# Fitting a minibinder to an actinomycete ABM domain-containing protein

The binder covered a patch where a largely hydrophobic stretch of helices and loops met the more polar edge of a β-sheet. That surface belonged to an ABM domain-containing protein from Actinomycetes, and the binder was an 89-residue design with three helices. Every structure and binding outcome here came from computer prediction, with nothing measured.

Target sequence: MTAIRSHHYRVSPEKFDEFSTRRAAVIDAVRAKHPALTATRLARLEDGSYSDVWVWESAEQMGAALADLPNTPEAFAAMSMADGNVALNGTVLQER

Starting binder: SGKIKDLPVKAARGELLDLPDVTEEDKKLVKILQKAYRIWIALFFAQEALQEEERGAGGERREEIRELLAKVEELKKAVKAVAEAIEAL

Structure prediction before any mutation:
């Protein structure tokens, strides 16, 4: 079943352009090794924080990719710019 | 200054041997930096696991978990500082 990982975090406004570049790099690096990453969506919420949803073909493939993150230097570069990260994993029940 | 910061990506791509200016000391620093990255990411996921426990806990256990979360955040900041110092070499 299609899985998601939903992140919520803050990035200071003056650093957002750099963060966005580093985020693209980690997505590219992860997708190159884990093509089960099918989509990502980054949104700014009304309080200025971010909602960042990554969509995976399955929870198992998502878990394998997460376990590989320590070996992906682009992950540190992007993730270390964000503050207050909270993540929840989920299963897609409907797509319309 | 700063030549080390790009080397972990090149090492992950198998490109480190293509760089004639990379010394054996530089290679040791890259290995240390890669370990700092792994530690930081492990702390990130440990923090996530503690956040999950916090959501399910109450009373004294929740307070204990909040204290652990504060300690993990301190460790993440310290490891990040080490990684960034090595990247600046």
């Amino acid at each position: 079943m299609t899985a998601i990982r939903s992140h919520h975090y803050r990035v200071s406004p003056e650093k957002f352009d750099e963060f966005s570049t580093r985020r693209a790099a980690v997505i590219d690096a992860v997708r190159a090794k884990h093509p089960a990453l099918t989509a990502t969506r980054l949104a700014r919420l009304e309080d200025g924080s971010y909602s960042d949803v990554w969509v995976w073909e399955s929870a198992e493939q998502m878990g394998a990719a997460l376990a590989d993150l320590p070996n992906t230097p682009e992950a540190f570069a992007a993730m270390s710019m964000a503050d207050g990260n909270v993540a929840l994993n989920g299963t897609v029940l409907q797509e319309r | 200054s700063g030549k080390i910061k790009d080397l972990p990506v090149k090492a992950a791509r198998g490109e480190l041997l293509d760089l004639p200016d990379v010394t054996e000391e530089d290679k040791k620093l890259v290995k240390i930096l890669q370990k700092a990255y792994r530690i930081w990411i492990a702390l990130f996921f440990a923090q996530e696991a503690l956040q999950e426990e916090e959501r399910g806990a109450g009373g004294e256990r929740r307070e204990e978990i909040r204290e652990l979360l504060a300690k993990v955040e301190e460790l993440k900041k310290a490891v990040k500082a080490v990684a960034e110092a090595i990247e600046a070499l």

A script chose the replacements, all in the binder. Each mutant was built on and compared with the incumbent, the best design up to that point.

## 1. p.Arg62Lys

In the p.Arg62Lys mutant, the predicted interaction with the target was preserved. Neither side chain at this helix 3 position touched the target consistently, and both were positively charged, so little effect was to be expected. The starting design remained the incumbent.

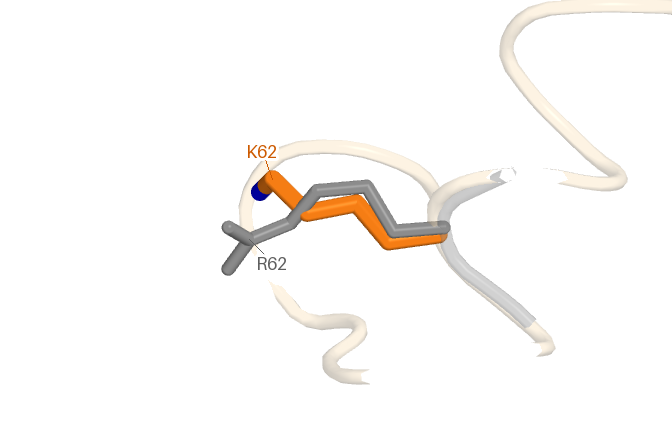
Close-up of p.Arg62Lys with no target residue near enough to draw; in the close-ups, old side chains are gray, new ones orange and target residues blue. Here and below, any dashes link polar atoms that lie close in one sampled model; only those that persist from model to model count as bonds in the text.

## 2. p.Glu48Ile + p.Gln51Leu

Consider p.Glu48Ile + p.Gln51Leu, which greatly worsened predicted binding. On helix 2, Glu48 had formed a salt bridge with target Arg5, and Gln51 a hydrogen bond to the backbone of target Asn85. Ile48 rested against target Ala87 instead, while Leu51 only grazed Asn85. Trading both polar links for a little hydrophobic contact probably explained the loss, and the pair was dropped.

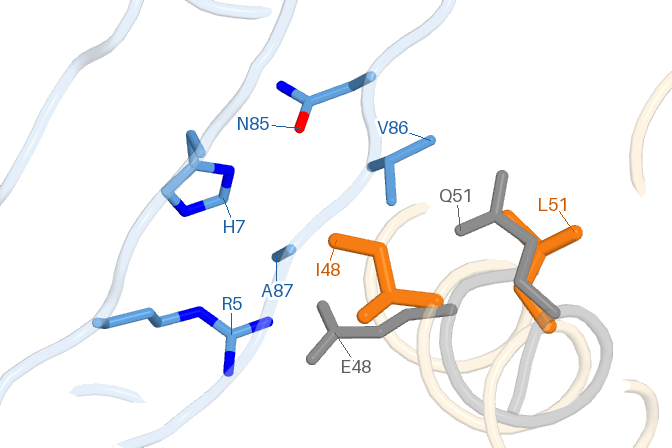
Close-up of p.Glu48Ile + p.Gln51Leu with target Arg5, His7, Asn85, Val86 and Ala87.

## 3. p.Ile41Phe

After p.Ile41Phe, the predicted affinity was higher. Ile41, in the middle of helix 2, had sat among target Leu69, Pro70, Ala75 and Met79. Phenylalanine kept those partners and also reached target Phe76, although binder Phe45 lost its packing against target Leu69. The larger ring apparently filled this nonpolar hollow better. This mutant became the incumbent.

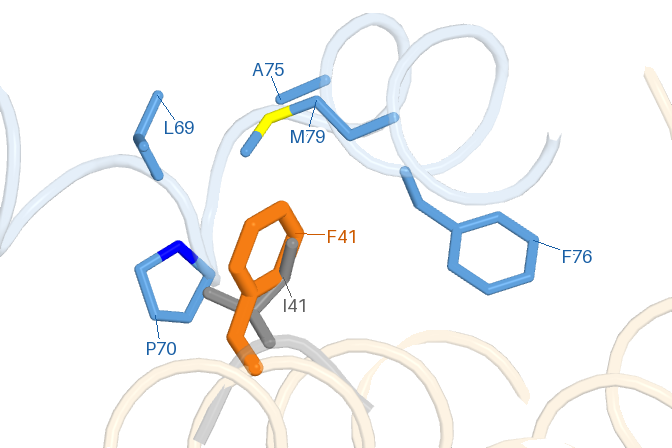
Close-up of p.Ile41Phe with target Leu69, Pro70, Ala75, Phe76 and Met79.

## 4. p.Gln51Lys + p.Ala83Val

In simulations of the complex, the p.Gln51Lys + p.Ala83Val mutant bound about as favorably as the incumbent. Lys51 gave up glutamine's contact with target Val86 but still hydrogen-bonded to the target's Asn85 backbone. On helix 3, Val83 leaned on target Phe76 just as alanine had. Both positions seemed to retain their main roles, and neither replacement was kept.

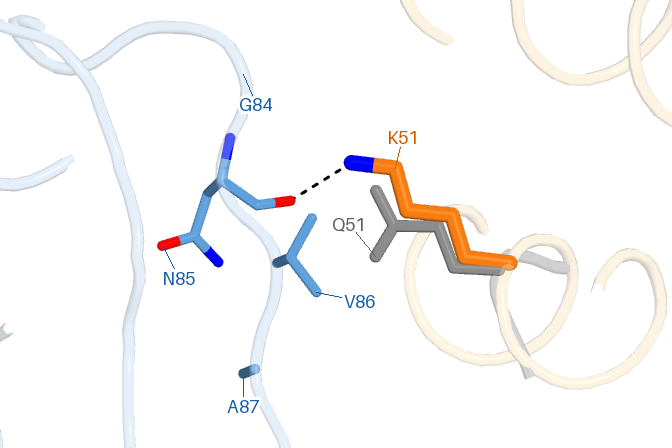
Close-up of p.Gln51Lys with target Gly84, Asn85, Val86 and Ala87.

## 5. p.Ala12Tyr + p.Arg38Met

With p.Ala12Tyr + p.Arg38Met, binding would probably have been severely compromised. Ala12 on helix 1 had nestled against target Pro73, whereas tyrosine reached toward target Lys33 and Asn71 and hydrogen-bonded to Asp68. On helix 2, Met38 lost arginine's hydrogen bond to target Asn71 and most of its contact with Pro70. The new partners apparently could not make up for the looser fit around the target's prolines. The pair was discarded.

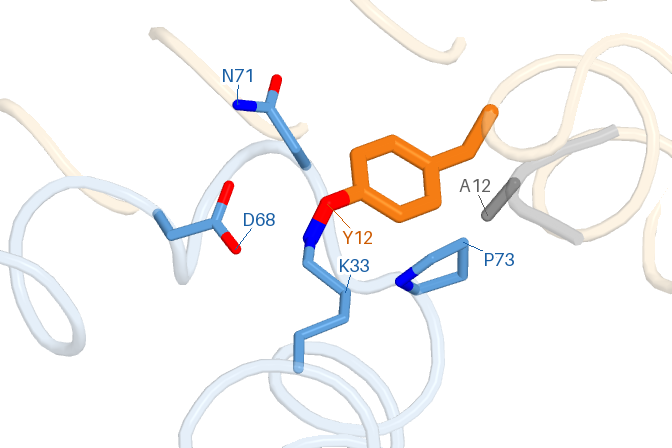
Close-up of p.Ala12Tyr with target Lys33, Asp68, Asn71 and Pro73.

## 6. p.Pro8Ala + p.Val9Leu + p.Lys80Gln

In the p.Pro8Ala + p.Val9Leu + p.Lys80Gln mutant, the modelled association was stronger than in the incumbent. On helix 1, Ala8 largely withdrew from target Pro73, while Leu9 kept valine's contacts with Pro73 and Glu74. On helix 3, Gln80 matched lysine, touching target Phe76 and Ser80 and hydrogen-bonding to the latter's backbone.

The new contacts arose elsewhere. Binder Lys77 formed a salt bridge with target Asp83, and binder Glu84 and Glu87 settled against target Phe76, though binder Arg38 lost its hydrogen bond. Better seating of helix 3 may have explained the gain, but no single replacement could be credited. All three were carried forward.

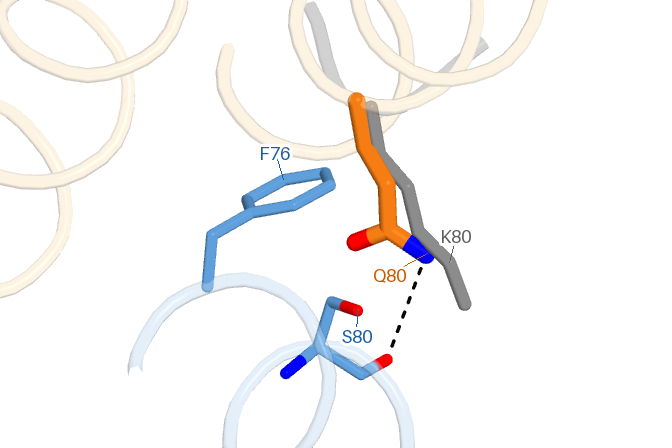
Close-up of p.Lys80Gln with target Phe76 and Ser80.

## 7. p.Leu9Lys + p.Phe44Leu + p.Gln80Lys

In the p.Leu9Lys + p.Phe44Leu + p.Gln80Lys mutant, the predicted interaction was weakened. Lys9 kept target Pro73 but lost Glu74, and Leu44 on helix 2 scarcely reached target Met79 and Asn85, which the phenyl ring had covered. Lys80 made glutamine's contacts, yet the binder's Lys77 salt bridge disappeared and binder Glu73 approached the like-charged target Asp83. Poorer packing and poorer electrostatics were both plausible causes. The incumbent stayed.

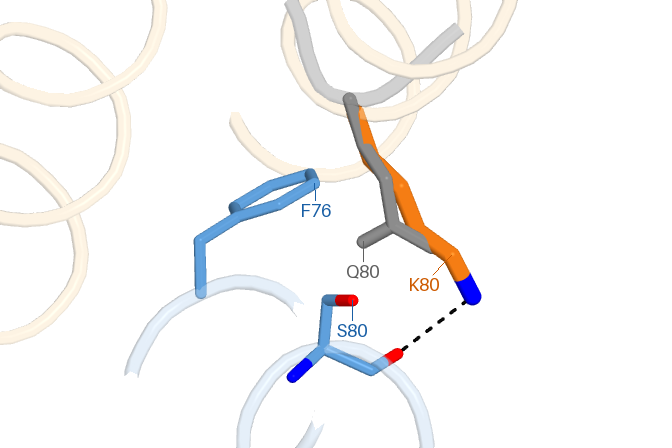
Close-up of p.Gln80Lys with target Phe76 and Ser80.

## 8. p.Gln51Ile

Next came p.Gln51Ile, which worsened computed binding and was rejected. Isoleucine still touched target Val86, but its hydrocarbon side chain could not hydrogen-bond to the target's Asn85 backbone. This lone replacement pointed to the value of that bond, in agreement with the tolerated lysine of mutant 4 and the leucine of mutant 2.

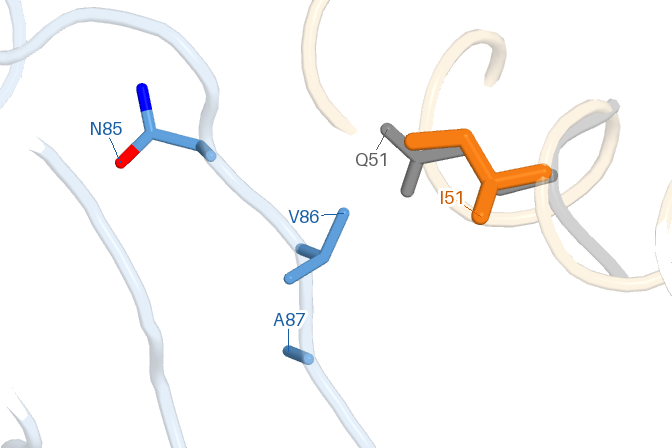
Close-up of p.Gln51Ile with target Asn85, Val86 and Ala87.

## 9. p.Leu9Val + p.Arg66Glu

After p.Leu9Val + p.Arg66Glu, the predicted affinity was about the same. The shorter Val9 held on to target Pro73 and let go of Glu74, suggesting that the latter contact mattered little. Binder position 66, on helix 3, had no lasting target partner with either charge. The incumbent was retained.

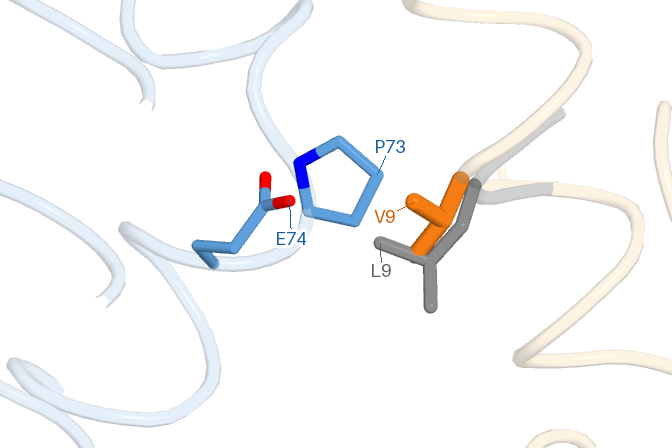
Close-up of p.Leu9Val with target Pro73 and Glu74.

## 10. p.Tyr37Trp + p.Arg55Asn + p.Gln80Leu

In simulations, the p.Tyr37Trp + p.Arg55Asn + p.Gln80Leu mutant bound far less favorably than the incumbent. On helix 2, Trp37 kept tyrosine's partners, target Pro73 and Phe76, while Asn55 lost arginine's faint contact with target Val86 and Leu88. Leu80 retained its packing but could not hydrogen-bond to target Ser80. The binder's Lys77 salt bridge and its Glu84 contact with target Phe76 also vanished, hinting that helix 3 sat less well. The set was dropped.

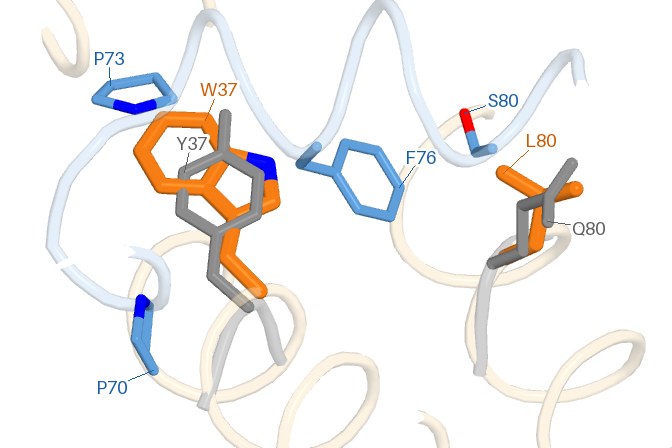
Close-up of p.Tyr37Trp + p.Gln80Leu with target Pro70, Pro73, Phe76 and Ser80.

## 11. p.Ala8Pro + p.Lys35Met

Had p.Ala8Pro + p.Lys35Met been adopted, binding would probably have suffered. Proline restored the packing on target Pro73, and binder Arg38 regained its hydrogen bond to target Asn71. Position 35 on helix 2 stayed clear of the target throughout. However, binder Glu84 and Glu87 both left target Phe76, which may have cost more than was recovered. Neither replacement was kept.

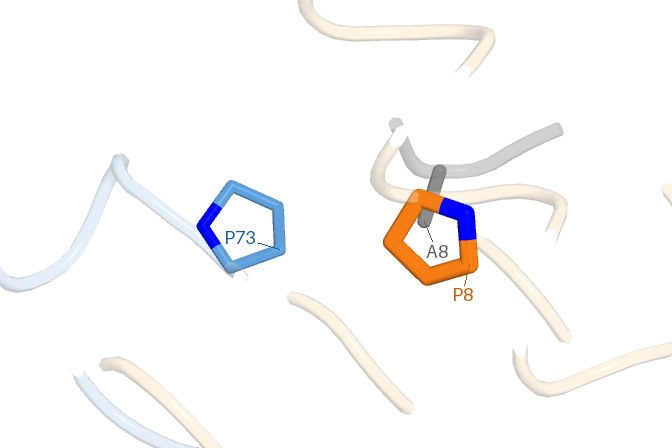
Close-up of p.Ala8Pro with target Pro73.

## 12. p.Ile32Lys + p.Glu84Phe

In the p.Ile32Lys + p.Glu84Phe mutant, the modelled grip on the target was stronger than the incumbent's. Position 32 on helix 2 had no stable target contact before or after. On helix 3, Phe84 replaced an acidic side chain with an aromatic ring against target Phe76. That closer chemical match was the likelier explanation, though it was never tested alone. Binder Gln80 lost its hydrogen bond to target Ser80, so that bond appeared dispensable. This became the incumbent.

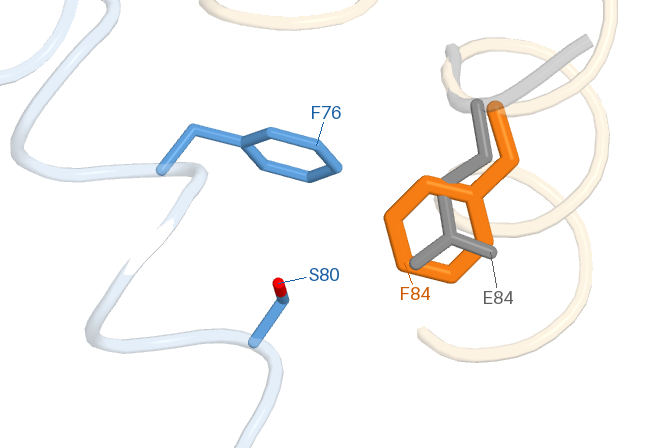
Close-up of p.Glu84Phe with target Phe76 and Ser80.

## 13. p.Phe45Met + p.Glu87Leu

In the p.Phe45Met + p.Glu87Leu mutant, the computed interaction was weakened. Phe45 on helix 2 had brushed target Arg5, Leu66 and Leu69, while methionine brushed only Arg5. Leu87, near the end of helix 3, touched target Phe76 as glutamate had. These small contact changes did not clearly explain the decline, and the incumbent stood.

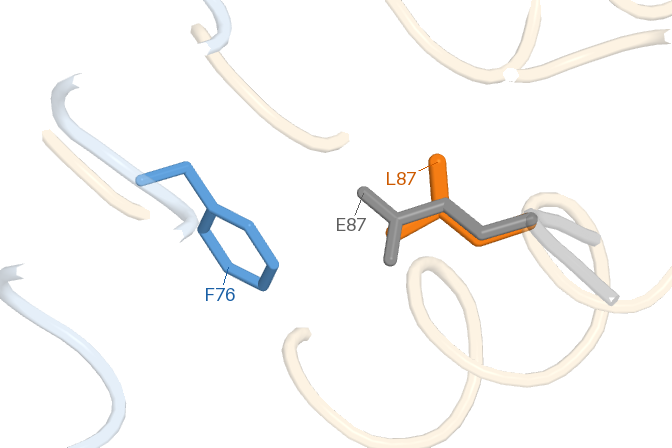
Close-up of p.Glu87Leu with target Phe76.

## 14. p.Glu48Ser + p.Gln80Arg

Take p.Glu48Ser + p.Gln80Arg, which sharply worsened predicted binding. Ser48 hydrogen-bonded to target Arg5 but offered no charge to pair with it. Arg80 restored the bond to the target's Ser80 backbone, yet binder Lys77 parted from target Asp83 and binder Glu87 from target Phe76. Losing both salt bridges probably outweighed the new hydrogen bonds. The pair was rejected.

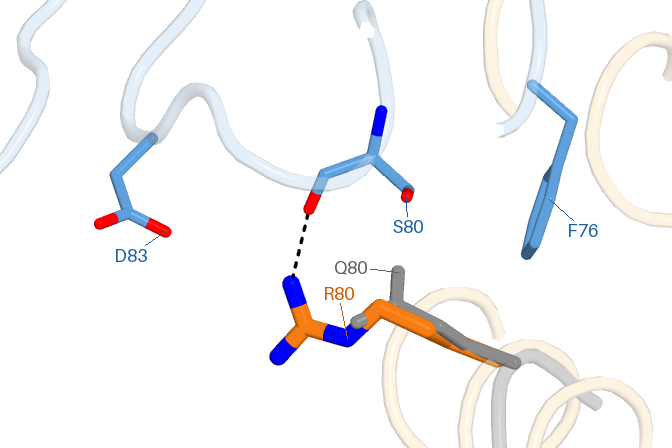
Close-up of p.Gln80Arg with target Phe76, Ser80 and Asp83.

## 15. p.Phe41Tyr + p.Lys77Arg + p.Glu87Asp

After p.Phe41Tyr + p.Lys77Arg + p.Glu87Asp, the expected affinity was lower. Tyr41 gained a hydrogen bond to the backbone of target Ala75 but lost Met79, so the hydroxyl may have displaced the ring within its hollow. Arg77 preserved the salt bridge with target Asp83, while the shorter Asp87 no longer reached target Phe76. Either packing loss could have been responsible, and nothing was carried forward.

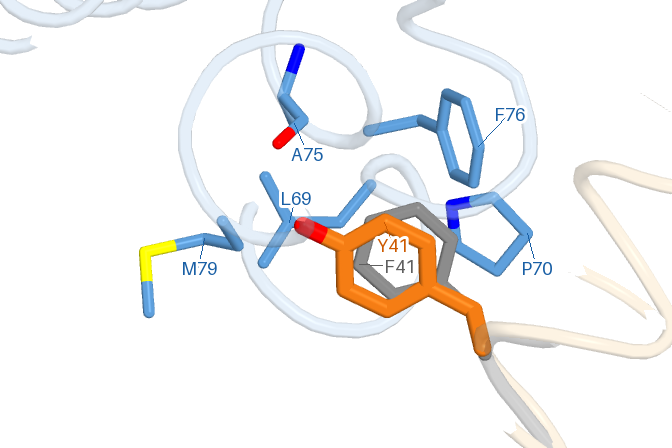
Close-up of p.Phe41Tyr with target Leu69, Pro70, Ala75, Phe76 and Met79.

## 16. p.Ala12Thr + p.Phe84Thr + p.Glu87Trp

In the modelled complex, the p.Ala12Thr + p.Phe84Thr + p.Glu87Trp mutant bound much less favorably than the incumbent. Thr12 kept target Pro73 and added Asn71. Thr84 lost contact with the target, and Trp87 lay against target Ala77 instead of Phe76. Uncovering Phe76 was a likely cause, though a larger residue at binder position 12 had also featured in mutant 5. The incumbent stayed.

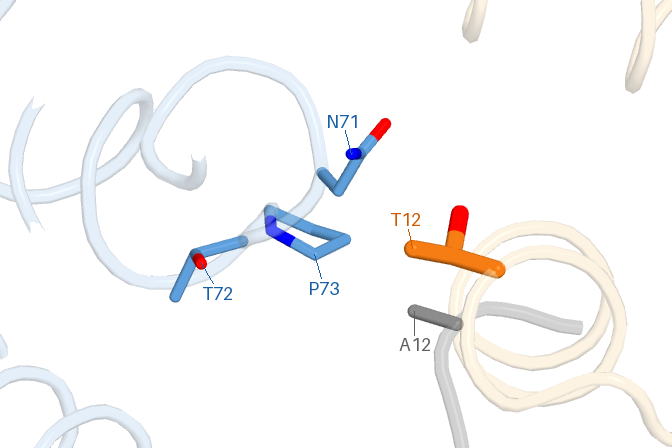
Close-up of p.Ala12Thr with target Asn71, Thr72 and Pro73.

## 17. p.Phe45Glu + p.Ala83Trp

If p.Phe45Glu + p.Ala83Trp had been adopted, binding would probably have been badly impaired. Glu45 lost phenylalanine's light contacts. Trp83 still touched target Phe76, but the whole binder shifted: its Tyr37 left target Pro73 and its Arg38 left target Pro70, while new contacts formed nearby. Tryptophan may have been too bulky where alanine and valine had fitted, although a charge near the target's leucines could also have hurt. Both were discarded.

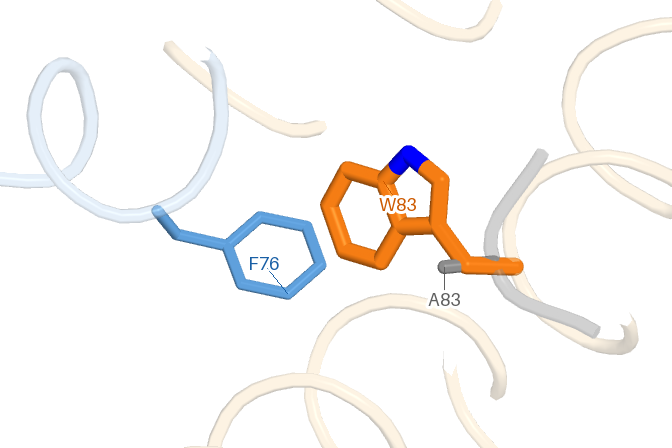
Close-up of p.Ala83Trp with target Phe76, the old binder laid onto the new pose.

## 18. p.Leu9Phe + p.Glu48Arg

In the p.Leu9Phe + p.Glu48Arg mutant, the predicted association was weaker than in the incumbent. Phe9 kept leucine's contacts with target Pro73 and Glu74. Arg48, now carrying the same charge as target Arg5, instead lay against target Asn85 and Ala87 and hydrogen-bonded to the Asn85 backbone. As with isoleucine and serine here, the missing salt bridge was the probable liability. The pair was not kept.

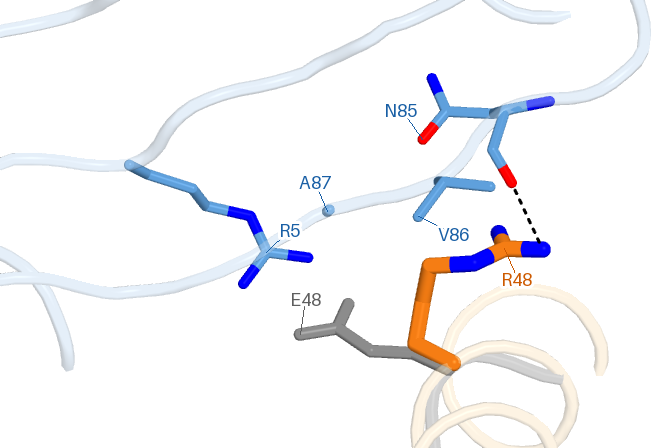
Close-up of p.Glu48Arg with target Arg5, Asn85, Val86 and Ala87.

## The final design and what the target favored

Mutant 12 was the best overall, with a confidently modelled interface and far better predicted binding than the start. It carried p.Pro8Ala + p.Val9Leu + p.Ile32Lys + p.Ile41Phe + p.Lys80Gln + p.Glu84Phe.

Final binder: SGKIKDLALKAARGELLDLPDVTEEDKKLVKKLQKAYRIWFALFFAQEALQEEERGAGGERREEIRELLAKVEELKKAVQAVAFAIEAL

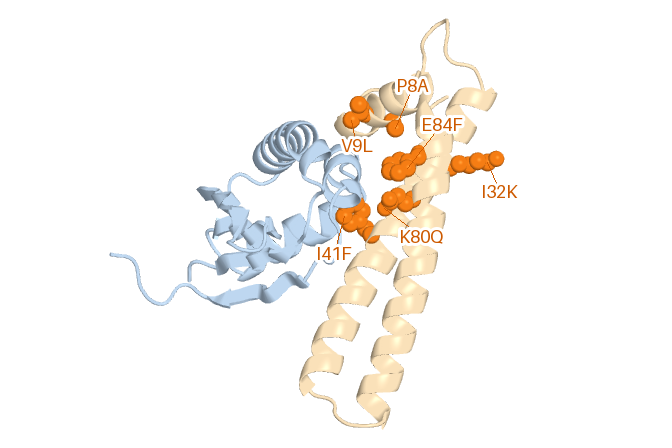
The whole final complex, with the target pale blue, the binder pale orange and side chains differing from the start as orange spheres.

The predictions favored an aromatic core over the target's Leu69 to Met79 stretch. Binder Phe41 filled the hollow, flanked by Tyr37, Trp40 and Phe44, while Phe84 and Glu87 helped cover target Phe76. Small residues suited binder positions 12 and 83, and leucine or valine suited position 9 against target Pro73.

At the rim, they favored an acid at binder position 48 for target Arg5, a hydrogen-bond donor at 51 for the target's Asn85 backbone, and a base at 77 for target Asp83. That last bridge was seen only with glutamine at binder position 80.

The changes to avoid, mostly inferred from combined replacements, were removing the charge at binder position 48, making 51 hydrophobic, crowding 12 or 83, and giving up the phenylalanines at 41, 44, 45 or 84. Extra hydrogen bonds did not rescue mutants that had lost core packing or a salt bridge.